# A nanobody against an archaeal nascent polypeptide-associated complex protein

The target was the nascent polypeptide-associated complex protein from Euryarchaeota.

Target sequence: MAKKPAGMRGINPKAMNQMMKQMGIDSSEIENVEQVIIRTADTEIIFDDASVTKVAAPGMLTYQVVGNPREVPRETPIPEEDIALVAEQTGKSQDEARAALKETGGDLAEAIMKLSE

Starting nanobody, numbered sequentially along the chain: QVQLVESGGGLVQAGGSLRLSCGASGTIFLLVVMGWYRQASGKQRELVASILYGGTTNYADSVKGRFTISRDNAKNTVYLQMNSLKPEDTAVYYCKAIESVLGEFYDYWGQGTQVTVSS

A model of the two together, with the target as the first chain:
């Protein structure tokens, strides 16, 4: 933790927290976080061990995340309409249709053929 | 740590204007509050203006309508536009920032910049 330089007078932590609350600024830990995922168009940043602090104020809501992230490529989302189409054409479940589409990289014809074998 | 550096102070005639700037540098997490305080000779340091990260402002009654605080969050910089300056605005102006780090708040002060308003 960073500390104030020696010789500079600061407000003790209790007085500082009271001042922040008077300004409408509140900070709290989010308990029992299992995972934090930051999903972009191309990648996911995944924390399996994050500590998350919520900081809220007028016009501001932020979450501070500290942990050991890993970054992985994002899988392409499978459209719900494609899953429904494969399930309808094959008579299989939504889960089976989703799995087939995943295995075929989103190819409807291949997924239908795979499930029709 | 956060270091604050003020600029833009000087000597100006009454009715004039000055623009103060304060840049923050170092390892910065989140500057939830930035602001300006001033201290005239022999007086206690007083709040002039503050601005939250989200843009909400607060001004001392003595400067309302004359001073405008703003901030650039991408540059971690706060500004004070001082118009219609009066001799009673003469003071050392200090930049202040409050950083939020994982549930803790830390304040930092600049070294100050002198503003002198002559009659």
């Amino acid at each position: 933790m960073a500390k104030k330089p020696a010789g500079m007078r600061g407000i003790n932590p209790k007085a500082m927290n009271q001042m922040m609350k008077q300004m409408g600024i509140d900070s709290s830990e989010i308990e029992n976080v299992e995972q934090v995922i930051i999903r972009t168009a191309d990648t996911e940043i995944i924390f399996d061990d994050a500590s998350v602090t919520k900081v809220a104020a007028p016009g501001m809501l932020t979450y501070q995340v500290v942990g050991n992230p890993r970054e992985v490529p994002r899988e392409t989302p499978i459209p719900e309409e494609d899953i429904a189409l494969v399930a309808e054409q094959t008579g299989k479940s939504q889960d089976e249709a989703r799995a087939a589409l995943k295995e075929t990289g989103g190819d409807l014809a291949e997924a239908i053929m795979k499930l029709s074998e | 740590q956060v270091q604050l550096v003020e600029s833009g102070g000087g000597l100006v005639q009454a009715g004039g204007s000055l623009r103060l700037s304060c840049g923050a540098s170092g390892t910065i997490f989140l500057l939830v509050v930035m602001g300006w305080y001033r201290q005239a000779s022999g007086k206690q340091r007083e709040l002039v203006a503050s601005i939250l990260y989200g843009g909400t402002t607060n001004y001392a009654d003595s400067v309302k309508g004359r001073f405008t605080i703003s901030r650039d969050n991408a540059k971690n910089t706060v500004y004070l536009q001082m118009n219609s300056l009066k001799p009673e605005d003469t003071a050392v102006y200090y930049c202040k920032a409050i950083e939020s780090v994982l549930g803790e708040f830390y304040d930092y002060w600049g070294q100050g910049t002198q503003v002198t308003v002559s009659s």

Every structure and outcome here came from computational prediction, and nothing was measured in a laboratory.

## F29S+G54I

In the binder, F29 of CDR1 grazed target Q64 and V66, while G54 of CDR2 lay at the edge of target P58, G59 and M60. Predicted affinity declined from that of the incumbent, the starting design. The mutant had no reliable pose, and neither the lost ring nor the stiffer, bulkier replacement for glycine could be singled out.

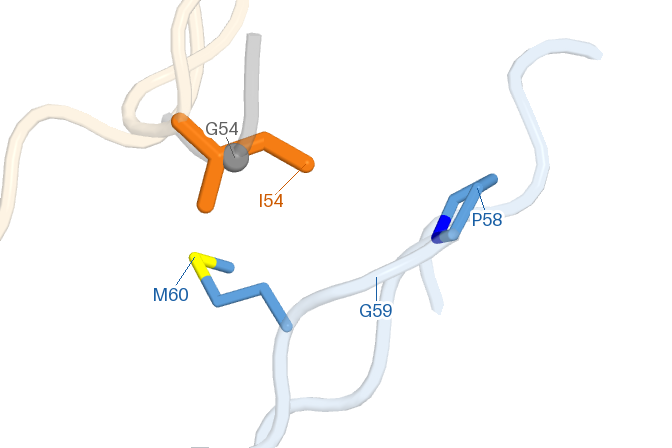
G54I beside target P58, G59 and M60, with the old side chain gray, the new one orange and target residues blue. Dashes in these pictures mark polar contacts in a single prediction; the discussion ignores those that don't recur across predictions.

## F29S+L30M+Y53D

F29S came with mutations of binder L30, which rested on target M60 and T62, and Y53 of CDR2, which also met M60. This mutant was expected to bind less avidly than the incumbent. Its placement was uncertain. Aspartate would be a poor partner for methionine, though any of the three mutations could have contributed.

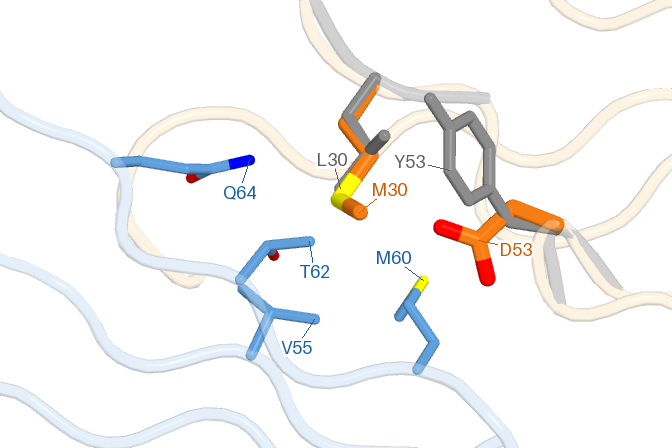
L30M and Y53D laid onto the earlier pose, near target V55, M60, T62 and Q64.

## D107E

Binder D107, in CDR3, lay against target M16. Lengthening it to glutamate was neutral for predicted affinity, and the mutation was not kept. E107 reached target I11 instead, apparently trading one peripheral contact for another with the charge unchanged.

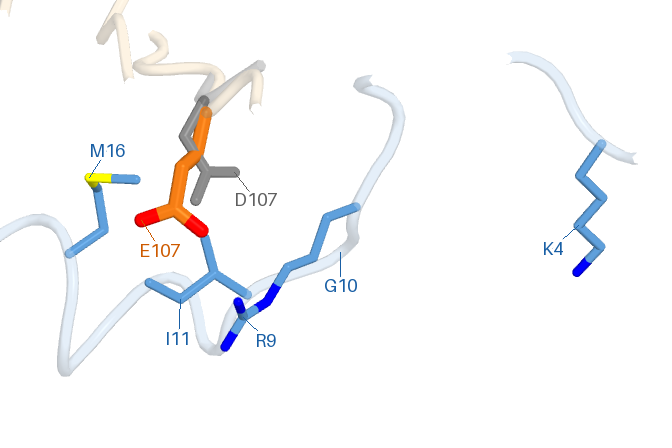
D107E with target K4, R9, G10, I11 and M16.

## G54S+S100G+D107S

Binder S100, in CDR3, made a backbone-mediated hydrogen bond with target Q64; G54 bordered the target's P58 loop, and D107 touched its M16. Carrying all three mutations, the nanobody was predicted to be a far weaker binder than the incumbent. No dependable pose emerged. Glycine may have loosened CDR3, but its effect was not isolated.

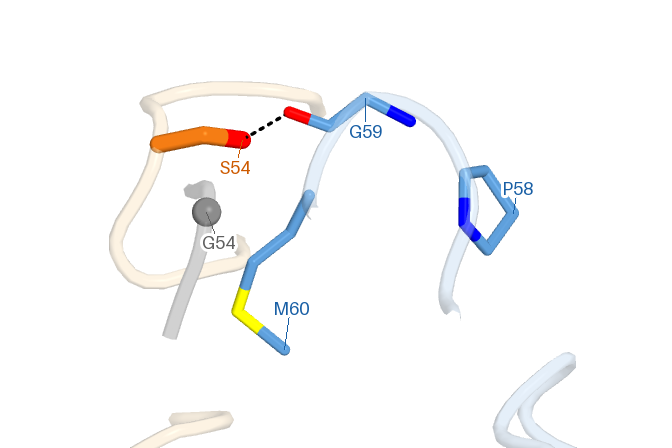
G54S near target P58, G59 and M60.

## S100N+F105Y

Besides the bond from binder S100 to target Q64, CDR3 set F105 against target M16, M20, I25 and S27. The pair of mutations was computed to enhance affinity, and this mutant became the incumbent.

N100 kept the backbone bond, added hydrogen bonds to target S27 and Q64, and touched V55. Y105 covered target M16, N17, M20 and I25. Binder L30 gained target V55, while V32 lost M60 and L52 lost P58. An amide bridging two polar strand residues offered a plausible explanation, although tyrosine may have shared the credit.

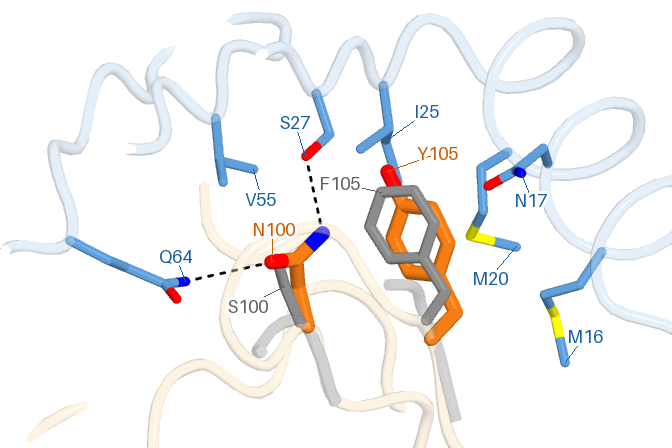
S100N and F105Y among target M16, N17, M20, I25, S27, V55 and Q64.

## Y105K

The ring of binder Y105 lay across target M16, N17, M20 and I25. In silico, the lysine mutant's affinity fell far below the incumbent's. It could not be placed with confidence. A flexible, charged side chain was probably ill suited to this largely hydrophobic patch.

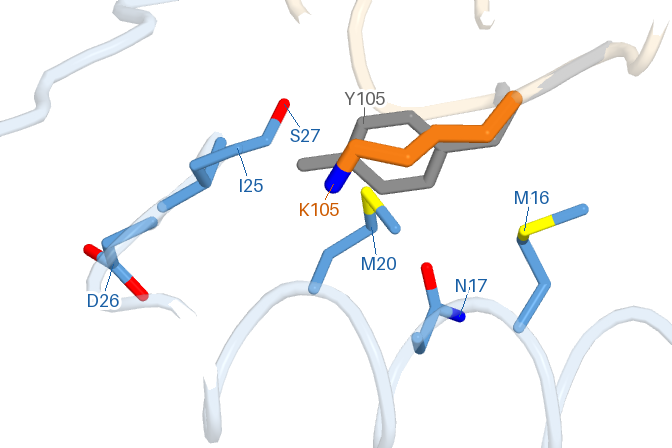
Y105K laid onto the earlier pose, by target M16, N17, M20 and I25.

## V101S

Binder V101, in CDR3, only brushed target Q64. Predicted affinity showed no real departure from the incumbent, so valine stayed. Serine was just as marginal a contact, though binder Y105 picked up target S27. This side chain seemed to contribute little to the interface.

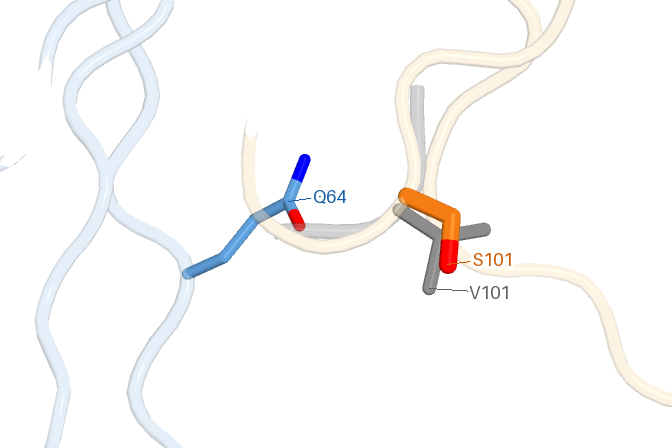
V101S next to target Q64.

## Y53I

Binder Y53 leaned on target M60. With isoleucine there, the nanobody was expected to bind more avidly than the incumbent, and the mutation was carried forward. I53 still met M60, while neighboring binder L52 gained target I25 and P58, and L30 let go of M60. The smaller hydrophobic side chain may have allowed CDR2 to settle closer to the target.

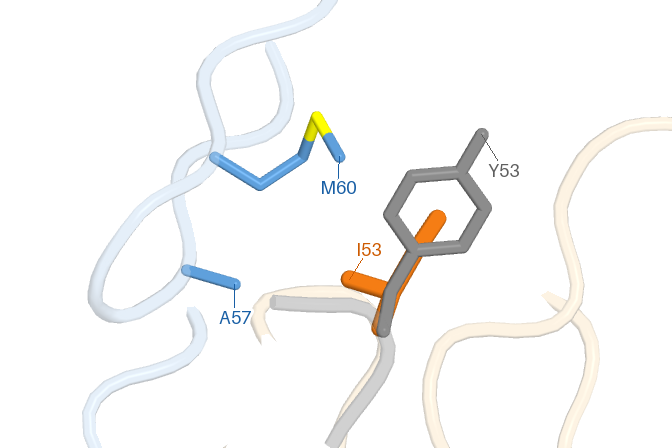
Y53I with target A57 and M60.

## N100R+G103D

Binder N100 hydrogen-bonded to target S27 and Q64 and touched V55, while G103, also in CDR3, skimmed target N17, S27, T53 and Q64. Together the substitutions sharply reduced predicted affinity. No trustworthy pose remained. Arginine may have been too long to reproduce the asparagine bridge, or aspartate may have been unwelcome so near the target surface.

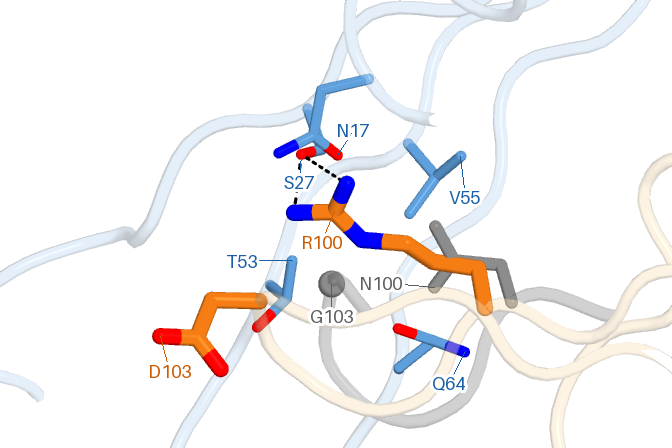
N100R and G103D near target N17, S27, T53, V55 and Q64.

## G103M

Binder G103 had no side chain and only slight contact with target N17, S27, T53 and Q64. Carrying methionine, the mutant was predicted to be a much weaker binder than the incumbent. The pose shifted, and M103 landed on target M16. Binder N100 lost its hydrogen bond to target S27, V33 lost M20, and L52 lost I25. In this background, the added bulk apparently displaced the nanobody.

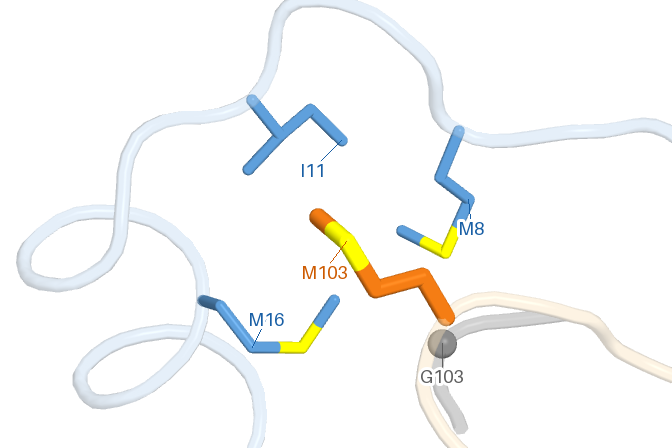
G103M with the old binder laid onto the new pose, by target M8, I11 and M16.

## L102Y

Binder L102, in CDR3, had a backbone hydrogen bond with target Q64 and lay against V66. Tyrosine was computed to be affinity-neutral and was not adopted. Y102 kept both interactions and added packing against Q64, while binder N100 lost target V55. The backbone bond may have mattered more than the choice between these two large side chains.

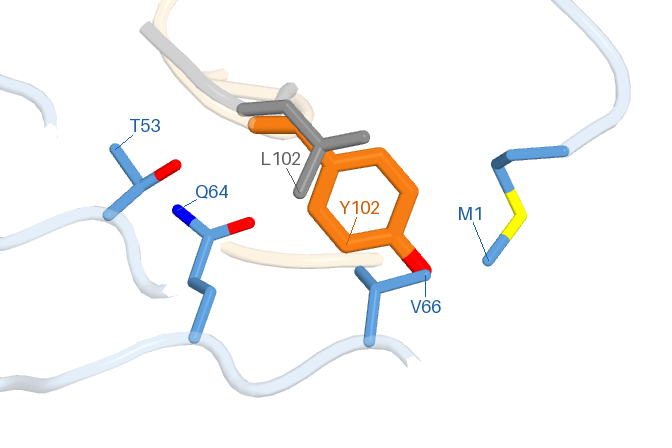
L102Y with target M1, T53, Q64 and V66.

## F29W+I98Y+G103M

Binder F29 barely reached target Q64, I98 of CDR3 sat on target M16 and M20, and G103 still skirted the area around target S27. In silico, the triple mutant's affinity improved over the incumbent's, and all three mutations were retained.

W29 lay against target Q64, Y98 spanned M16, M19 and M20, and M103 now rested on S27 and S28. Binder Y105 gained a hydrogen bond to target S27, although N100 lost its backbone bond with Q64 and L102 lost V66. Since G103M alone had been strongly unfavorable, its effect evidently depended on context. The two larger rings may have steadied a pose that could accommodate it, but their contributions were not separated.

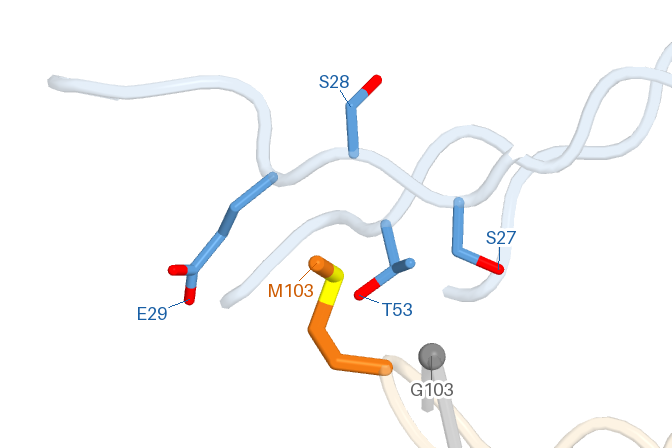
G103M with target S27, S28, E29 and T53.

## Y105I

Binder Y105 now combined packing on target M16, N17, M20 and I25 with a hydrogen bond to S27. With isoleucine, predicted affinity dropped steeply from the incumbent's. The binding mode became uncertain. Hydrophobicity alone seemed insufficient, since a short, branched side chain offered neither the ring's breadth nor its hydroxyl.

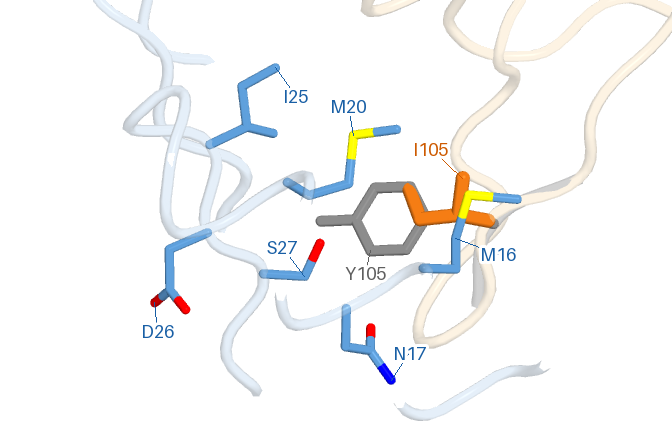
Y105I laid onto the earlier pose, by target M16, N17, M20, I25 and S27.

## L102V+Y105F+D107V

Binder L102 made backbone-mediated hydrogen bonds with target S27 and Q64, Y105 bonded to S27 from its place on the methionine patch, and D107 touched target M16. The mutant was expected to bind far less avidly than the incumbent. It yielded no reliable pose. Removing the hydroxyl may have hurt, but the starting design had managed with F105, and two β-branched valines could also have distorted CDR3.

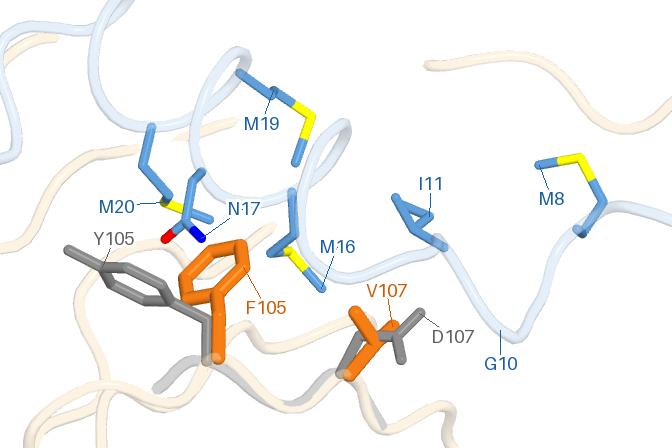
Y105F and D107V laid onto the earlier pose, near target M8, I11, M16, N17 and M20.

## L30Y+L102D+D107E

Binder L30 sat on target V55 and T62, L102 held its backbone bonds with S27 and Q64, and D107 met M16. These substitutions greatly reduced predicted affinity.

Y30 kept both partners and hydrogen-bonded to target T62, but D102 touched target M1 in place of its former bonds, and E107 made only glancing contacts. Binder E99 formed a salt bridge with target K4, which Y106 also touched, while V33 lost M20 and N100 lost V55. New contacts with the target's N-terminal tail apparently did not compensate for those lost at the main site.

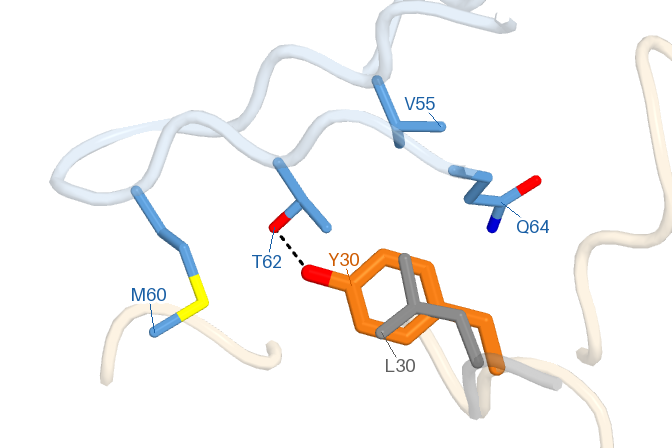
L30Y with target V55, M60, T62 and Q64.

## L30F

Here binder L30, resting on target V55 and T62, was mutated alone. Carrying phenylalanine, the nanobody was predicted to be a weaker binder than the incumbent. F30 lay against target Q64 instead of either former partner, suggesting that leucine fitted this spot on the strands better than a rigid ring did.

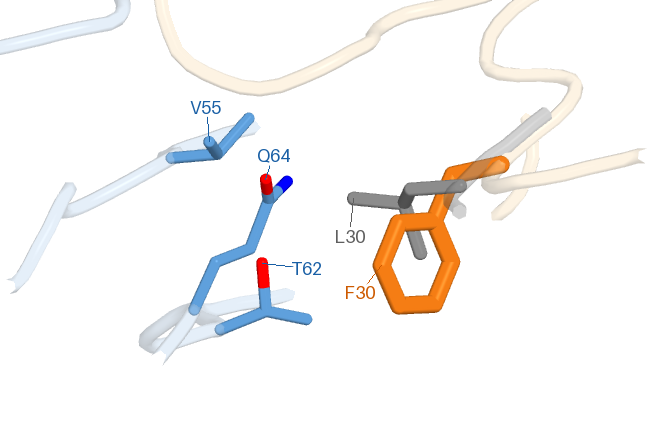
L30F near target V55, T62 and Q64.

## Y98R

Binder Y98 covered M16, M19 and M20 on the target's helix. Arginine was computed to be strongly affinity-reducing. No credible pose was found. Three methionines offered nothing to balance a positive charge, which probably explained why arginine fared badly where isoleucine and tyrosine had both fitted.

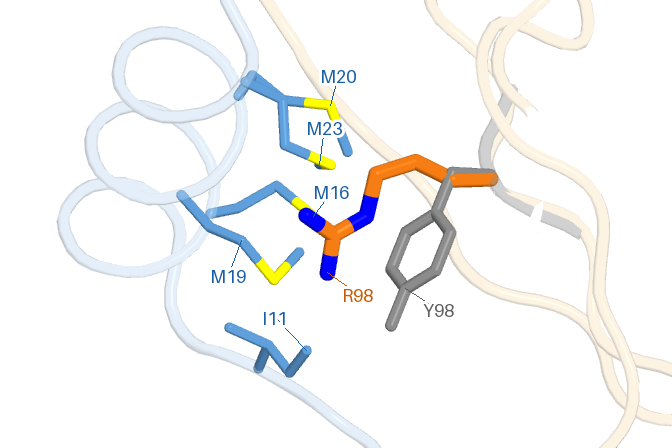
Y98R laid onto the earlier pose, by target I11, M16, M19, M20 and M23.

## L52I+Y98F

Binder L52 touched target M23, I25 and P58, and Y98 lay on the three helical methionines. In silico, this mutant's affinity was on par with the incumbent's, and neither mutation was kept. I52 gave up target I25, while F98 held all three methionines and added I11. Binder V33 lost target M20, and Y105 lost N17. The hydroxyl of Y98 looked dispensable, although opposing effects could have cancelled.

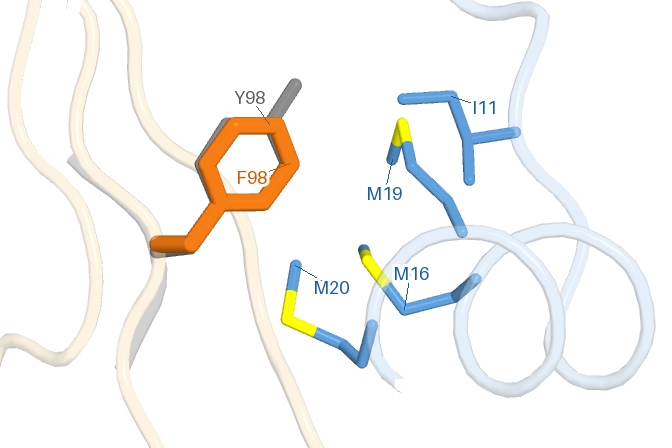
Y98F with target I11, M16, M19 and M20.

## Y105M

Binder Y105 again started on target M16, N17, M20 and I25, hydrogen-bonded to S27. Methionine brought a large decline in predicted affinity from the incumbent. The pose moved, with M105 touching target M8 and M16 and forming a backbone-to-backbone hydrogen bond with A6. A flexible hydrophobic chain seemingly could not anchor CDR3 as the ring had.

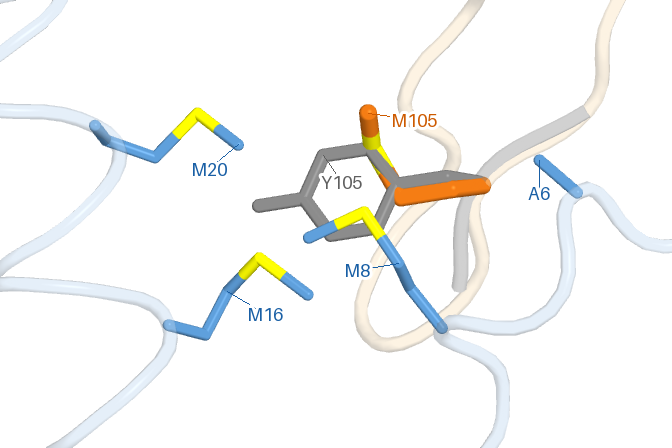
Y105M with the old binder laid onto the new pose, near target A6, M8, M16 and M20.

## The resulting design and the target's preferences

The best design carried F29W+Y53I+I98Y+S100N+G103M+F105Y. It was predicted to bind far better than the start, though its modelled interface was only moderately confident.

Final sequence: QVQLVESGGGLVQAGGSLRLSCGASGTIWLLVVMGWYRQASGKQRELVASILIGGTTNYADSVKGRFTISRDNAKNTVYLQMNSLKPEDTAVYYCKAYENVLMEYYDYWGQGTQVTVSS

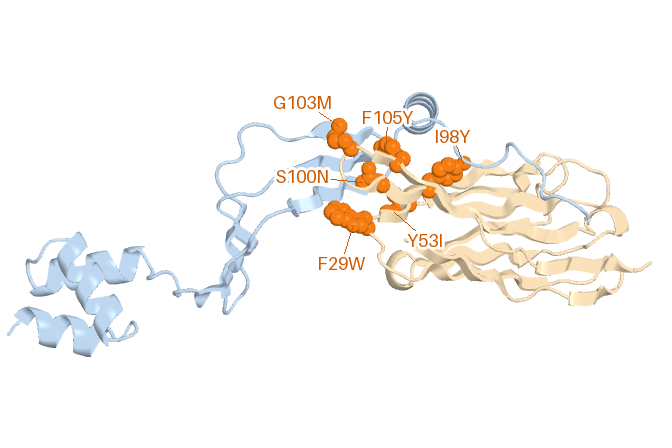
The final complex, with the target pale blue, the binder pale orange and the side chains that differ from the start as orange spheres.

The predictions favored aromatic cover for the target's methionine-rich helix. Binder position 105 suited tyrosine, lying across target M16, N17, M20 and I25 and bonding to S27. Position 98 suited tyrosine or phenylalanine against target M16, M19 and M20. On the neighboring strands, the favored arrangement had binder N100 bridging target S27 and Q64, supported by backbone-mediated bonds from position 102.

Around this core, the predictions favored medium-sized aliphatic side chains: binder L30 on target V55 and T62, I53 on M60, and leucine or isoleucine at 52 against M23 and P58. Binder W29 and M103 were supported only together with Y98. Serine at 101 and glutamate at 107 each made little difference.

The predictions argued against positive charge at binder positions 98 and 105, isoleucine or methionine in place of the ring at 105, phenylalanine at 30, and methionine at 103 without its accompanying mutations. Mutants that traded contacts on the helix and strands for the target's N-terminal tail were also predicted to bind much more weakly.